Mutating a minibinder against a LytTR-type domain

The starting design is a 94-residue helical minibinder set against an HTH LytTR-type domain-containing protein from Idiomarinaceae, possibly just one domain of it. All structures and outcomes here are computed, and none has been tested by experiment.

Target: MTTPINYIPVKSIGRIRFIAVDDIVWIKGAANYVEIHLPDGMVLHRETLSSLEERLDPELFVRVHRSAIVNIEHLHEITSELGRYSLVELKNGQEIRIGNAYRRDLFQSLGLDAVS

Starting binder: DEDDDDEDDDADDAAFQSAANFSEKNLASYENGFQVMKQDYRRSGSAEELRDIRTFARRFRRRYRRNRSKISGASNAYARRLISAMQQFLAEQQ

Computed backbone of the complex, before any changes:
């Protein structure tokens, strides 16, 4: 049993910036790096999305797409397209399409098991 | 033929509509990421790290092409300089 991290050390030229996990709105994966999206900007961090997912608190961070993890505290609503709930909207206005493979786990995490 | 192994990335980009733009702050973040990747590659000489830079450059260029009509003049110039810098770096590694 591992303890979730509280911050992410992000390397830049000549410094390491410590990003508090609580400040993270959502994370976009791109192969061997992620975009960590904060309320006031974004930073690039070299780690795979899967590796980072294992280190984050699964009660707060849920995978919604193969390339996206969201912080549930920043979730605003889930909306429908063509009669089916398929888009996550975050409190900052970001929209993310729900990946089919991730729908069941996402809805279960939100207590929405019967919704499709 | 430039990006035939990126079809999955195209679908991913479509899933993340909109709020992403090419602000100077975001461009600076991409530039910083490029500089860190270059530093890591210069230390290691790893083929994997060079492949990561090539993939990063390709994805950034594609995202730029999709959004360039929405980008302000100053941000457009910055994005083009970053693309040129990445392409030049990669050409020098051949």

The binder's first helix brings D8 and D12 to target R66, and F16, in the following loop, lies against target W26, K28, H65, S67, A68 and I96. On the second helix, S29 and Y30 meet target M42, while V36 rests on target K11, S12 and I13. The third helix sets F56 on target L44 and pairs E49 and D52 with target R46. Each step mutates the binder and is compared with the parent, the best design so far.

Is predicted binding to the target lower or higher after A15L?

Result: Higher. In the loop after the first helix, alanine only grazes target E95, I96 and R97, and leucine only grazes target H65 and E95. A larger nonpolar side chain may cover a little more surface, but such faint contacts do not establish the cause. A15L enters the parent.

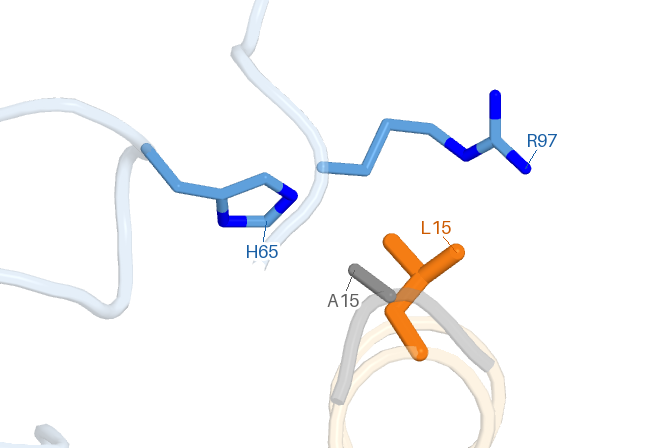
A15L beside target H65 and R97, with the old side chain gray, the new one orange and target residues blue. Throughout, dashed lines are the polar contacts of just the one model drawn; the text follows the consensus of the predictions, so the two can differ.

Should I expect D12N to leave binding intact, or change it?

Result: Change it, for the worse. The first-helix aspartate forms a salt bridge with target R66 and a hydrogen bond with target S67. Neutral asparagine instead hydrogen-bonds to target H65 and the backbone of R97, and binder F16 loses its packing on target K28. The new bonds apparently do not make up for the lost charge pairing. D12 stays.

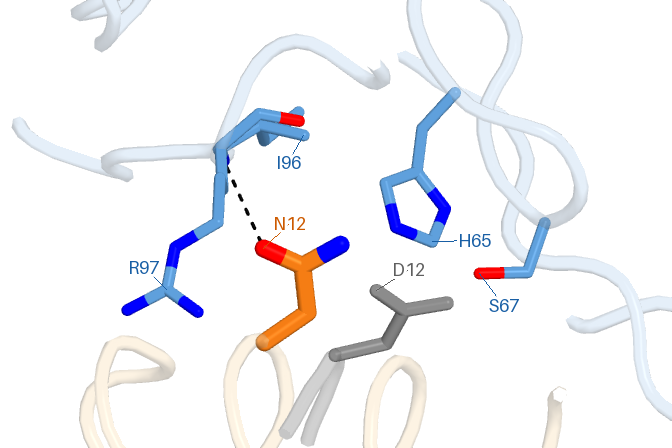
D12N near target H65, S67, I96 and R97, with the old binder overlaid on the new pose.

Does K25R/E49S make this a better binder in the model?

Result: No, a worse one. On the second helix, arginine keeps the lysine's hydrogen bond to the backbone of target D40 and adds a salt bridge to that residue. On the third, position 49 only brushes target R46, before and after. Removing an acid near that arginine might hurt, but the contacts offer no clear explanation. Neither mutation is kept.

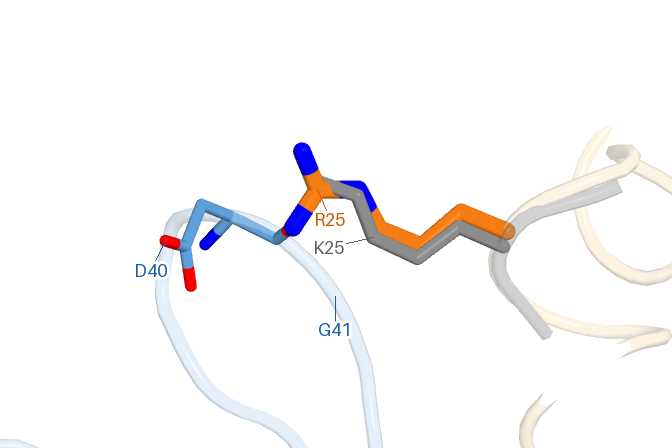
K25R beside target D40 and G41.

Is computed binding lower or higher after F16L/R59H?

Result: Lower. The loop phenylalanine packs against target W26, K28, H65, A68 and I96, whereas leucine just reaches target Q94 and E95. On the third helix, histidine loosens the arginine's contact with target A30. Binder N26 also loses its hydrogen bond to the backbone of target M42. Either mutation could be responsible, and the parent stands.

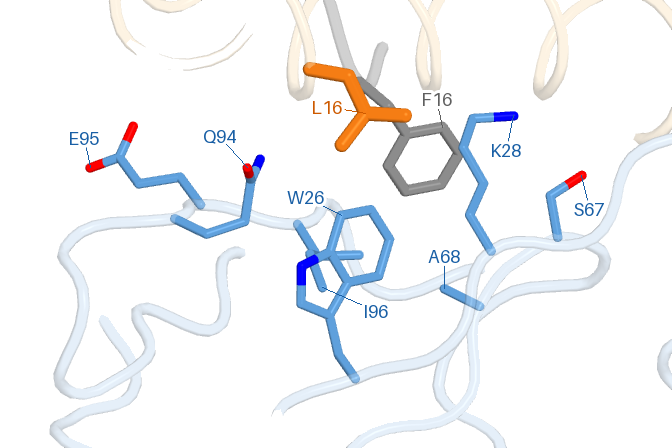
F16L with target W26, K28, S67, A68, Q94, E95 and I96.

Would L15Q/F56Y be expected to preserve binding, or alter it?

Result: Alter it, for the worse. Glutamine gains a hydrogen bond to target H65, and tyrosine sits on target L44 as phenylalanine does. Elsewhere, binder Y30 loses a hydrogen bond to target E35, and binder R59 no longer packs on target A30. Both mutations add polarity, which may be costly where water is displaced, but their effects cannot be separated. Both are dropped.

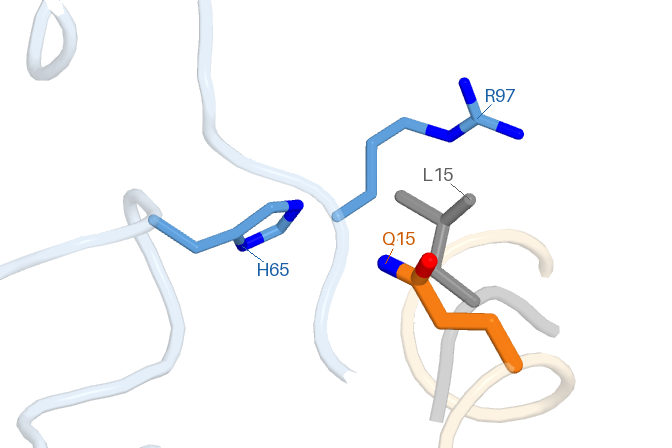
L15Q beside target H65 and R97.

Does Y30L give a better binder, as predicted?

Result: No, a worse one. This second-helix tyrosine lies across target M42 and L44 and hydrogen-bonds to target E35. Leucine retains only the M42 contact. The site seems to suit a ring that covers nonpolar side chains while its hydroxyl reaches the acid. Y30 stays.

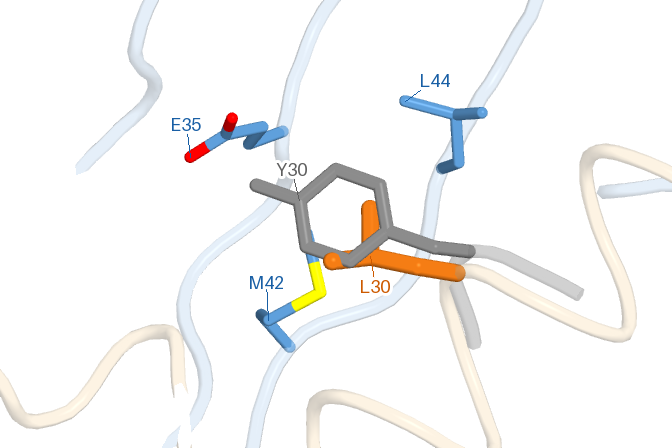
Y30L with target E35, M42 and L44.

Is modelled binding lower or higher after V36D?

Result: Lower. Valine, on the second helix, nestles against target K11, S12 and I13. Aspartate gives up that packing for a salt bridge with target R46, while binder D52 loses its own bridge to R46 and binder Q35 leaves target I13. The design probably sacrifices a snug fit merely to swap the arginine's partner. V36 stays.

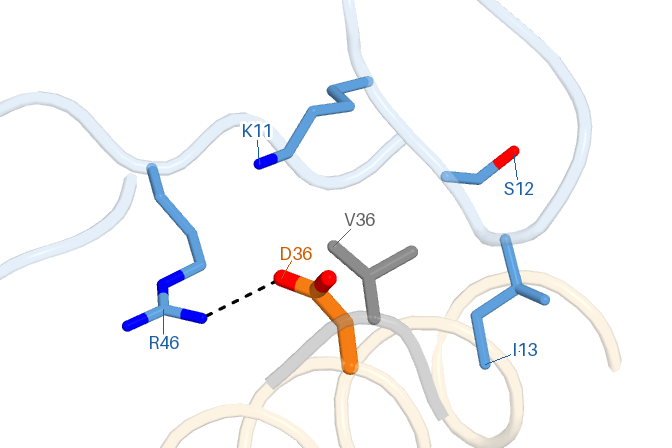
V36D with target K11, S12, I13 and R46.

Should I expect L15Y to leave binding as it is, or change it?

Result: Change it, for the worse. Leucine's light contact with target H65 and E95 disappears, and tyrosine finds no consistent partner. The bulkier, more polar ring may be hard to accommodate in this loop. L15 is retained.

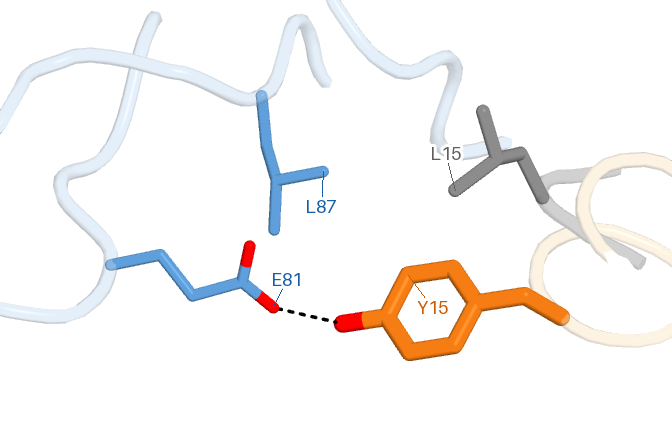
L15Y with target E81 and L87, the old binder overlaid on the new pose.

Does Q35D improve the binder's predicted hold?

Result: No, it weakens it. Both side chains pack against target I13 from the second helix, so the contacts alone do not explain the loss. Aspartate is shorter, charged and less favorable in a helix, any of which could matter beside an isoleucine. Q35 stays.

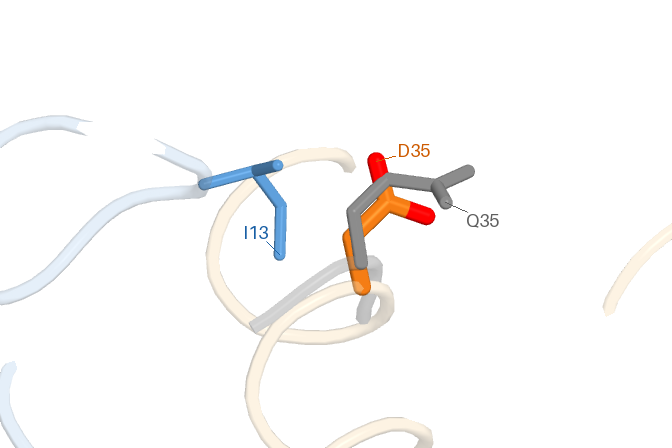
Q35D beside target I13.

Is predicted binding lower or higher after F16L/S29G?

Result: Higher. The pose shifts, and position 16 leaves the patch around target W26 to pack on target L87 and E95. On the second helix, glycine gives up serine's packing on target M42 and the hydrogen bond to its backbone. Binder D10 now pairs with target R66, D13 hydrogen-bonds to target R97 through the backbone, and A14 rests on target H65. Binder K25 loses its bond to target D40, and binder N32 its packing on target S12.

F16L also appeared in a pair that fared worse, so its value may depend on its companion. The new seating plausibly explains the gain, and both mutations enter the parent.

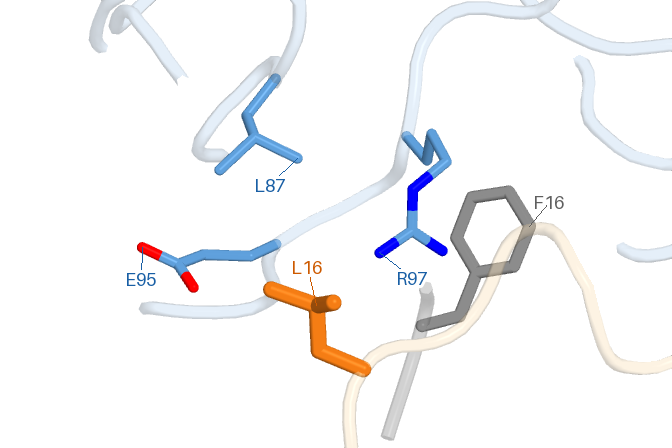
F16L with target L87, E95 and R97, the old binder overlaid on the new pose.

Is D13Y/G29M expected to leave binding intact, or change it?

Result: Change it, much for the worse. The pose shifts again. Tyrosine, on the first helix, packs against target W26, K28 and S67 in place of the aspartate's backbone bond to target R97. Methionine merely skims target M42, V43 and L44. Binder D10 loses target R66, and binder A14 loses both target H65 and its backbone bond to R97. The added bulk may unseat this stretch, though neither mutation can be blamed alone. The parent is unchanged.

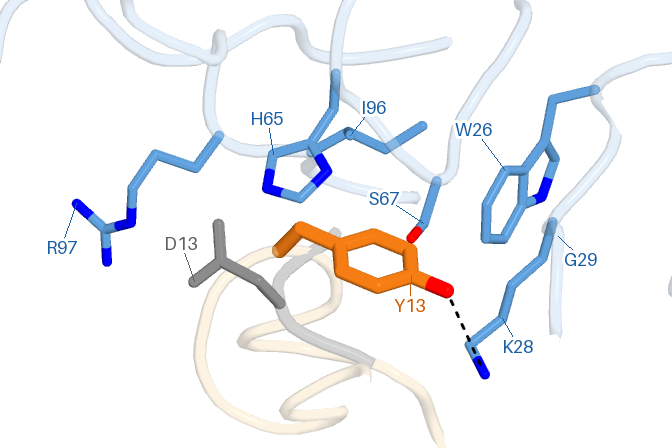
D13Y with target W26, K28, H65, S67, I96 and R97, the old binder overlaid on the new pose.

Does N21L make a better binder in the prediction?

Result: Yes, it does. This loop asparagine lightly touches target H37 and Q94. Leucine does likewise and also grazes target W26, while binder D13 gains a salt bridge with target R66. A nonpolar side chain may suit the aromatic neighbors or help settle the loop, though the direct contacts remain faint. N21L is carried forward.

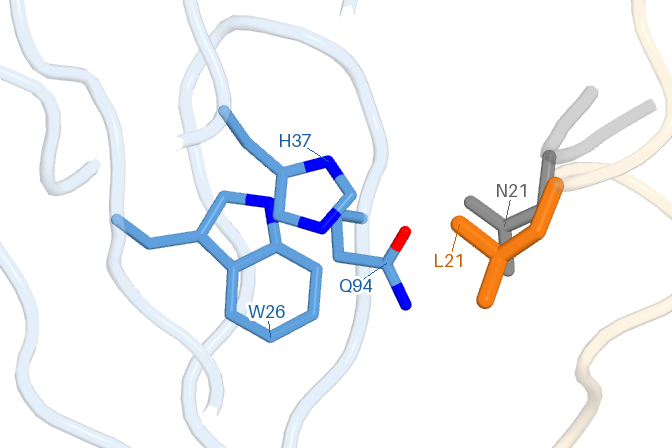
N21L with target W26, H37 and Q94.

Is computed binding lower or higher after D8Q/L16V?

Result: Neither; essentially the same. Position 8, on the first helix, has no lasting contact with the target as either residue. Valine at 16 keeps leucine's packing on target L87 and R97 and adds E95, suggesting that a smaller aliphatic side chain can serve here. The parent is kept.

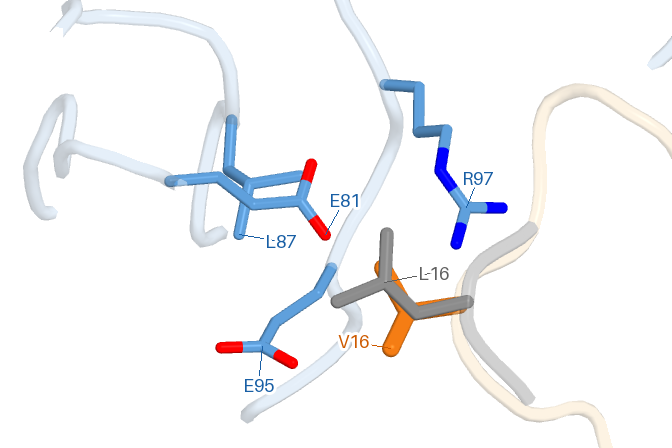
L16V with target E81, L87, E95 and R97.

Should I expect D52T/F56L to preserve binding, or change it?

Result: Preserve it. On the third helix, threonine keeps the hydrogen bond to target N32 and the packing on target N32 and Y33. It loses the salt bridge to target R46, but binder E49 forms one, perhaps compensating. Leucine at 56 still covers target L44 and also meets Y33, although binder M37 comes away from L44. Neither mutation is adopted.

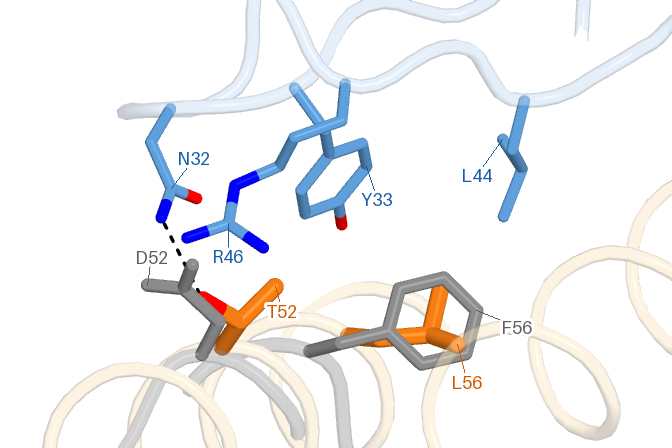
D52T/F56L with target N32, Y33, L44 and R46.

Does A14P/L16F make this a better binder, as modelled?

Result: No, a far worse one. Proline keeps the loop's backbone bond to target R97 and extends its packing from target H65 to K28, S67 and A68. Phenylalanine packs on target E81 and L87 rather than L87 and R97. Binder A11 and D12 lose their bonds to target K28, and D12 replaces D13 as the partner of target R66. A rigid proline or a larger ring may displace the first helix, despite the extra packing. Both are discarded.

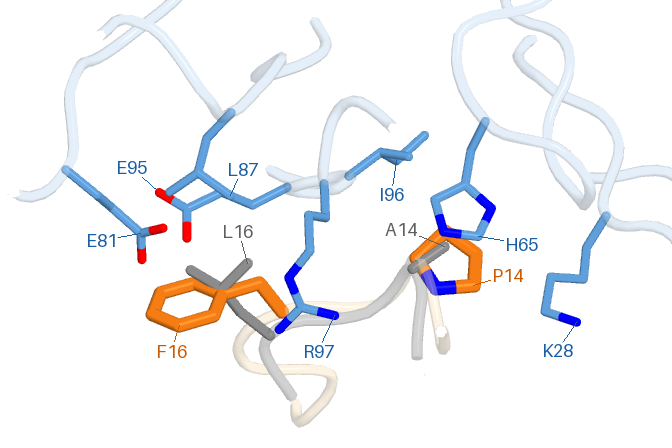
A14P/L16F with target K28, H65, E81, L87, E95, I96 and R97.

Is predicted binding lower or higher after A20L?

Result: Neither; about level. The loop alanine makes no consistent contact, while leucine reaches target G93 and Q94. That largely polar surface probably offers little reward for a nonpolar side chain. A20 stays.

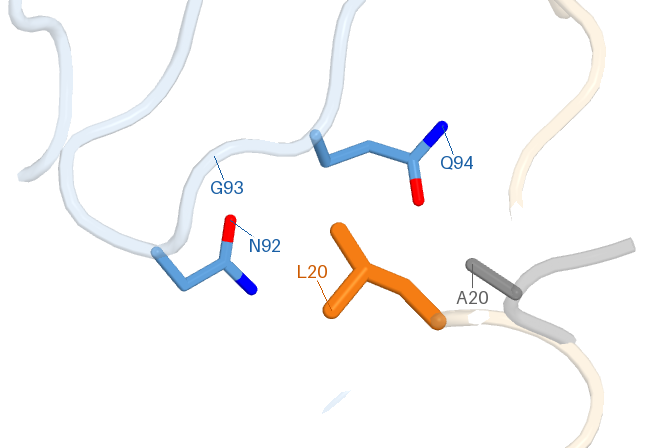
A20L with target N92, G93 and Q94.

Would I expect R63E to leave binding intact, or alter it?

Result: Leave it intact. This third-helix arginine forms a salt bridge with target E35 but sits near the like charge of target K28. Glutamate engages neither, so lost attraction and relieved repulsion may cancel. Binder A11 and D12 also lose target K28, and D13 loses target R66, without evident cost. R63 is retained.

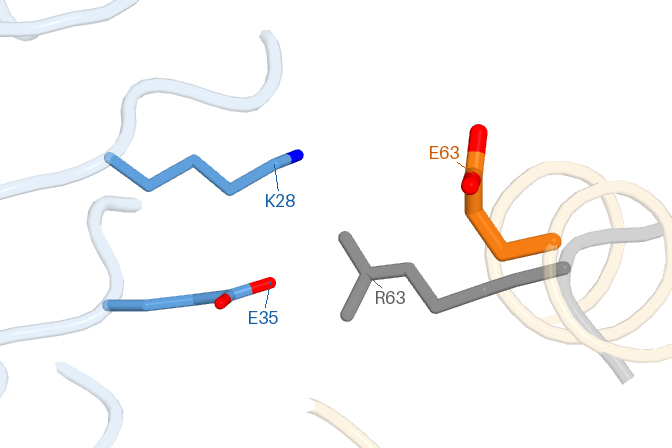
R63E with target K28 and E35.

Does R63Y give a better predicted binder?

Result: No, a worse one. Tyrosine trades the salt bridge with target E35 for a hydrogen bond to target K28. Binder R59 now lies close to that lysine, and the A11 and D13 bonds again disappear. Glutamate loses those bonds and the bridge without penalty, so the ring's bulk or the new repulsion from R59 is a likelier cause. R63 stays.

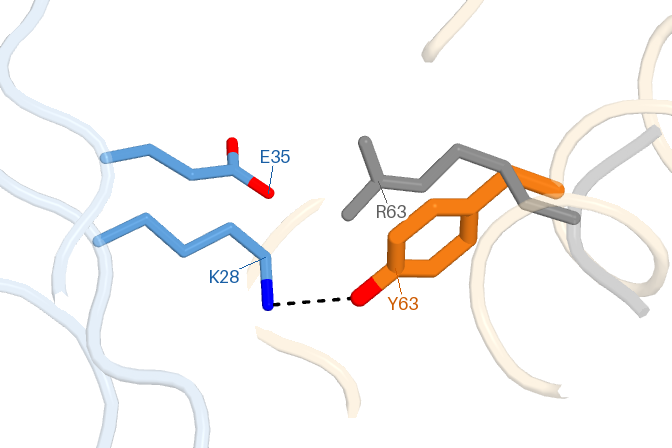
R63Y with target K28 and E35.

The best design overall carries A15L/F16L/N21L/S29G. It is predicted to bind far better than the starting design, and its interface is modelled with confidence.

Final binder: DEDDDDEDDDADDALLQSAALFSEKNLAGYENGFQVMKQDYRRSGSAEELRDIRTFARRFRRRYRRNRSKISGASNAYARRLISAMQQFLAEQQ

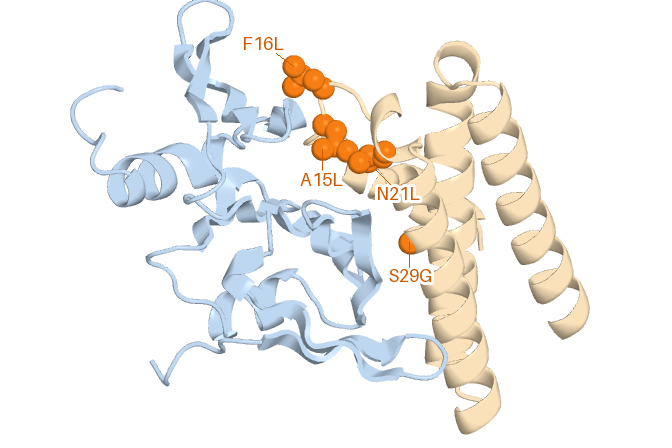
The final complex, with the target pale blue, the binder pale orange and side chains that differ from the start as orange spheres.

What does this target want from a binder? The predictions favor acids at binder positions 12 and 13, facing target K28 and R66, followed by an alanine at 14 whose backbone bonds to target R97. They favor moderately sized aliphatic side chains in the loop: leucine at 15, which finally rests on target W26 and K28, leucine or valine at 16 against target L87, and leucine at 21. Glycine at 29 is favored in the company of L16.

On the second helix, they favor tyrosine at 30 for target E35 and M42, and Q35 and V36 against target I13. The third helix appears more tolerant, with an acid available to target R46 and phenylalanine or leucine at 56 over target L44.

The predictions argue against asparagine at 12, aspartate at 35 or 36, tyrosine at 15 or 63, and especially the pairs D13Y/G29M and A14P/L16F. An added contact is not enough when it comes at the expense of how the rest of the binder sits.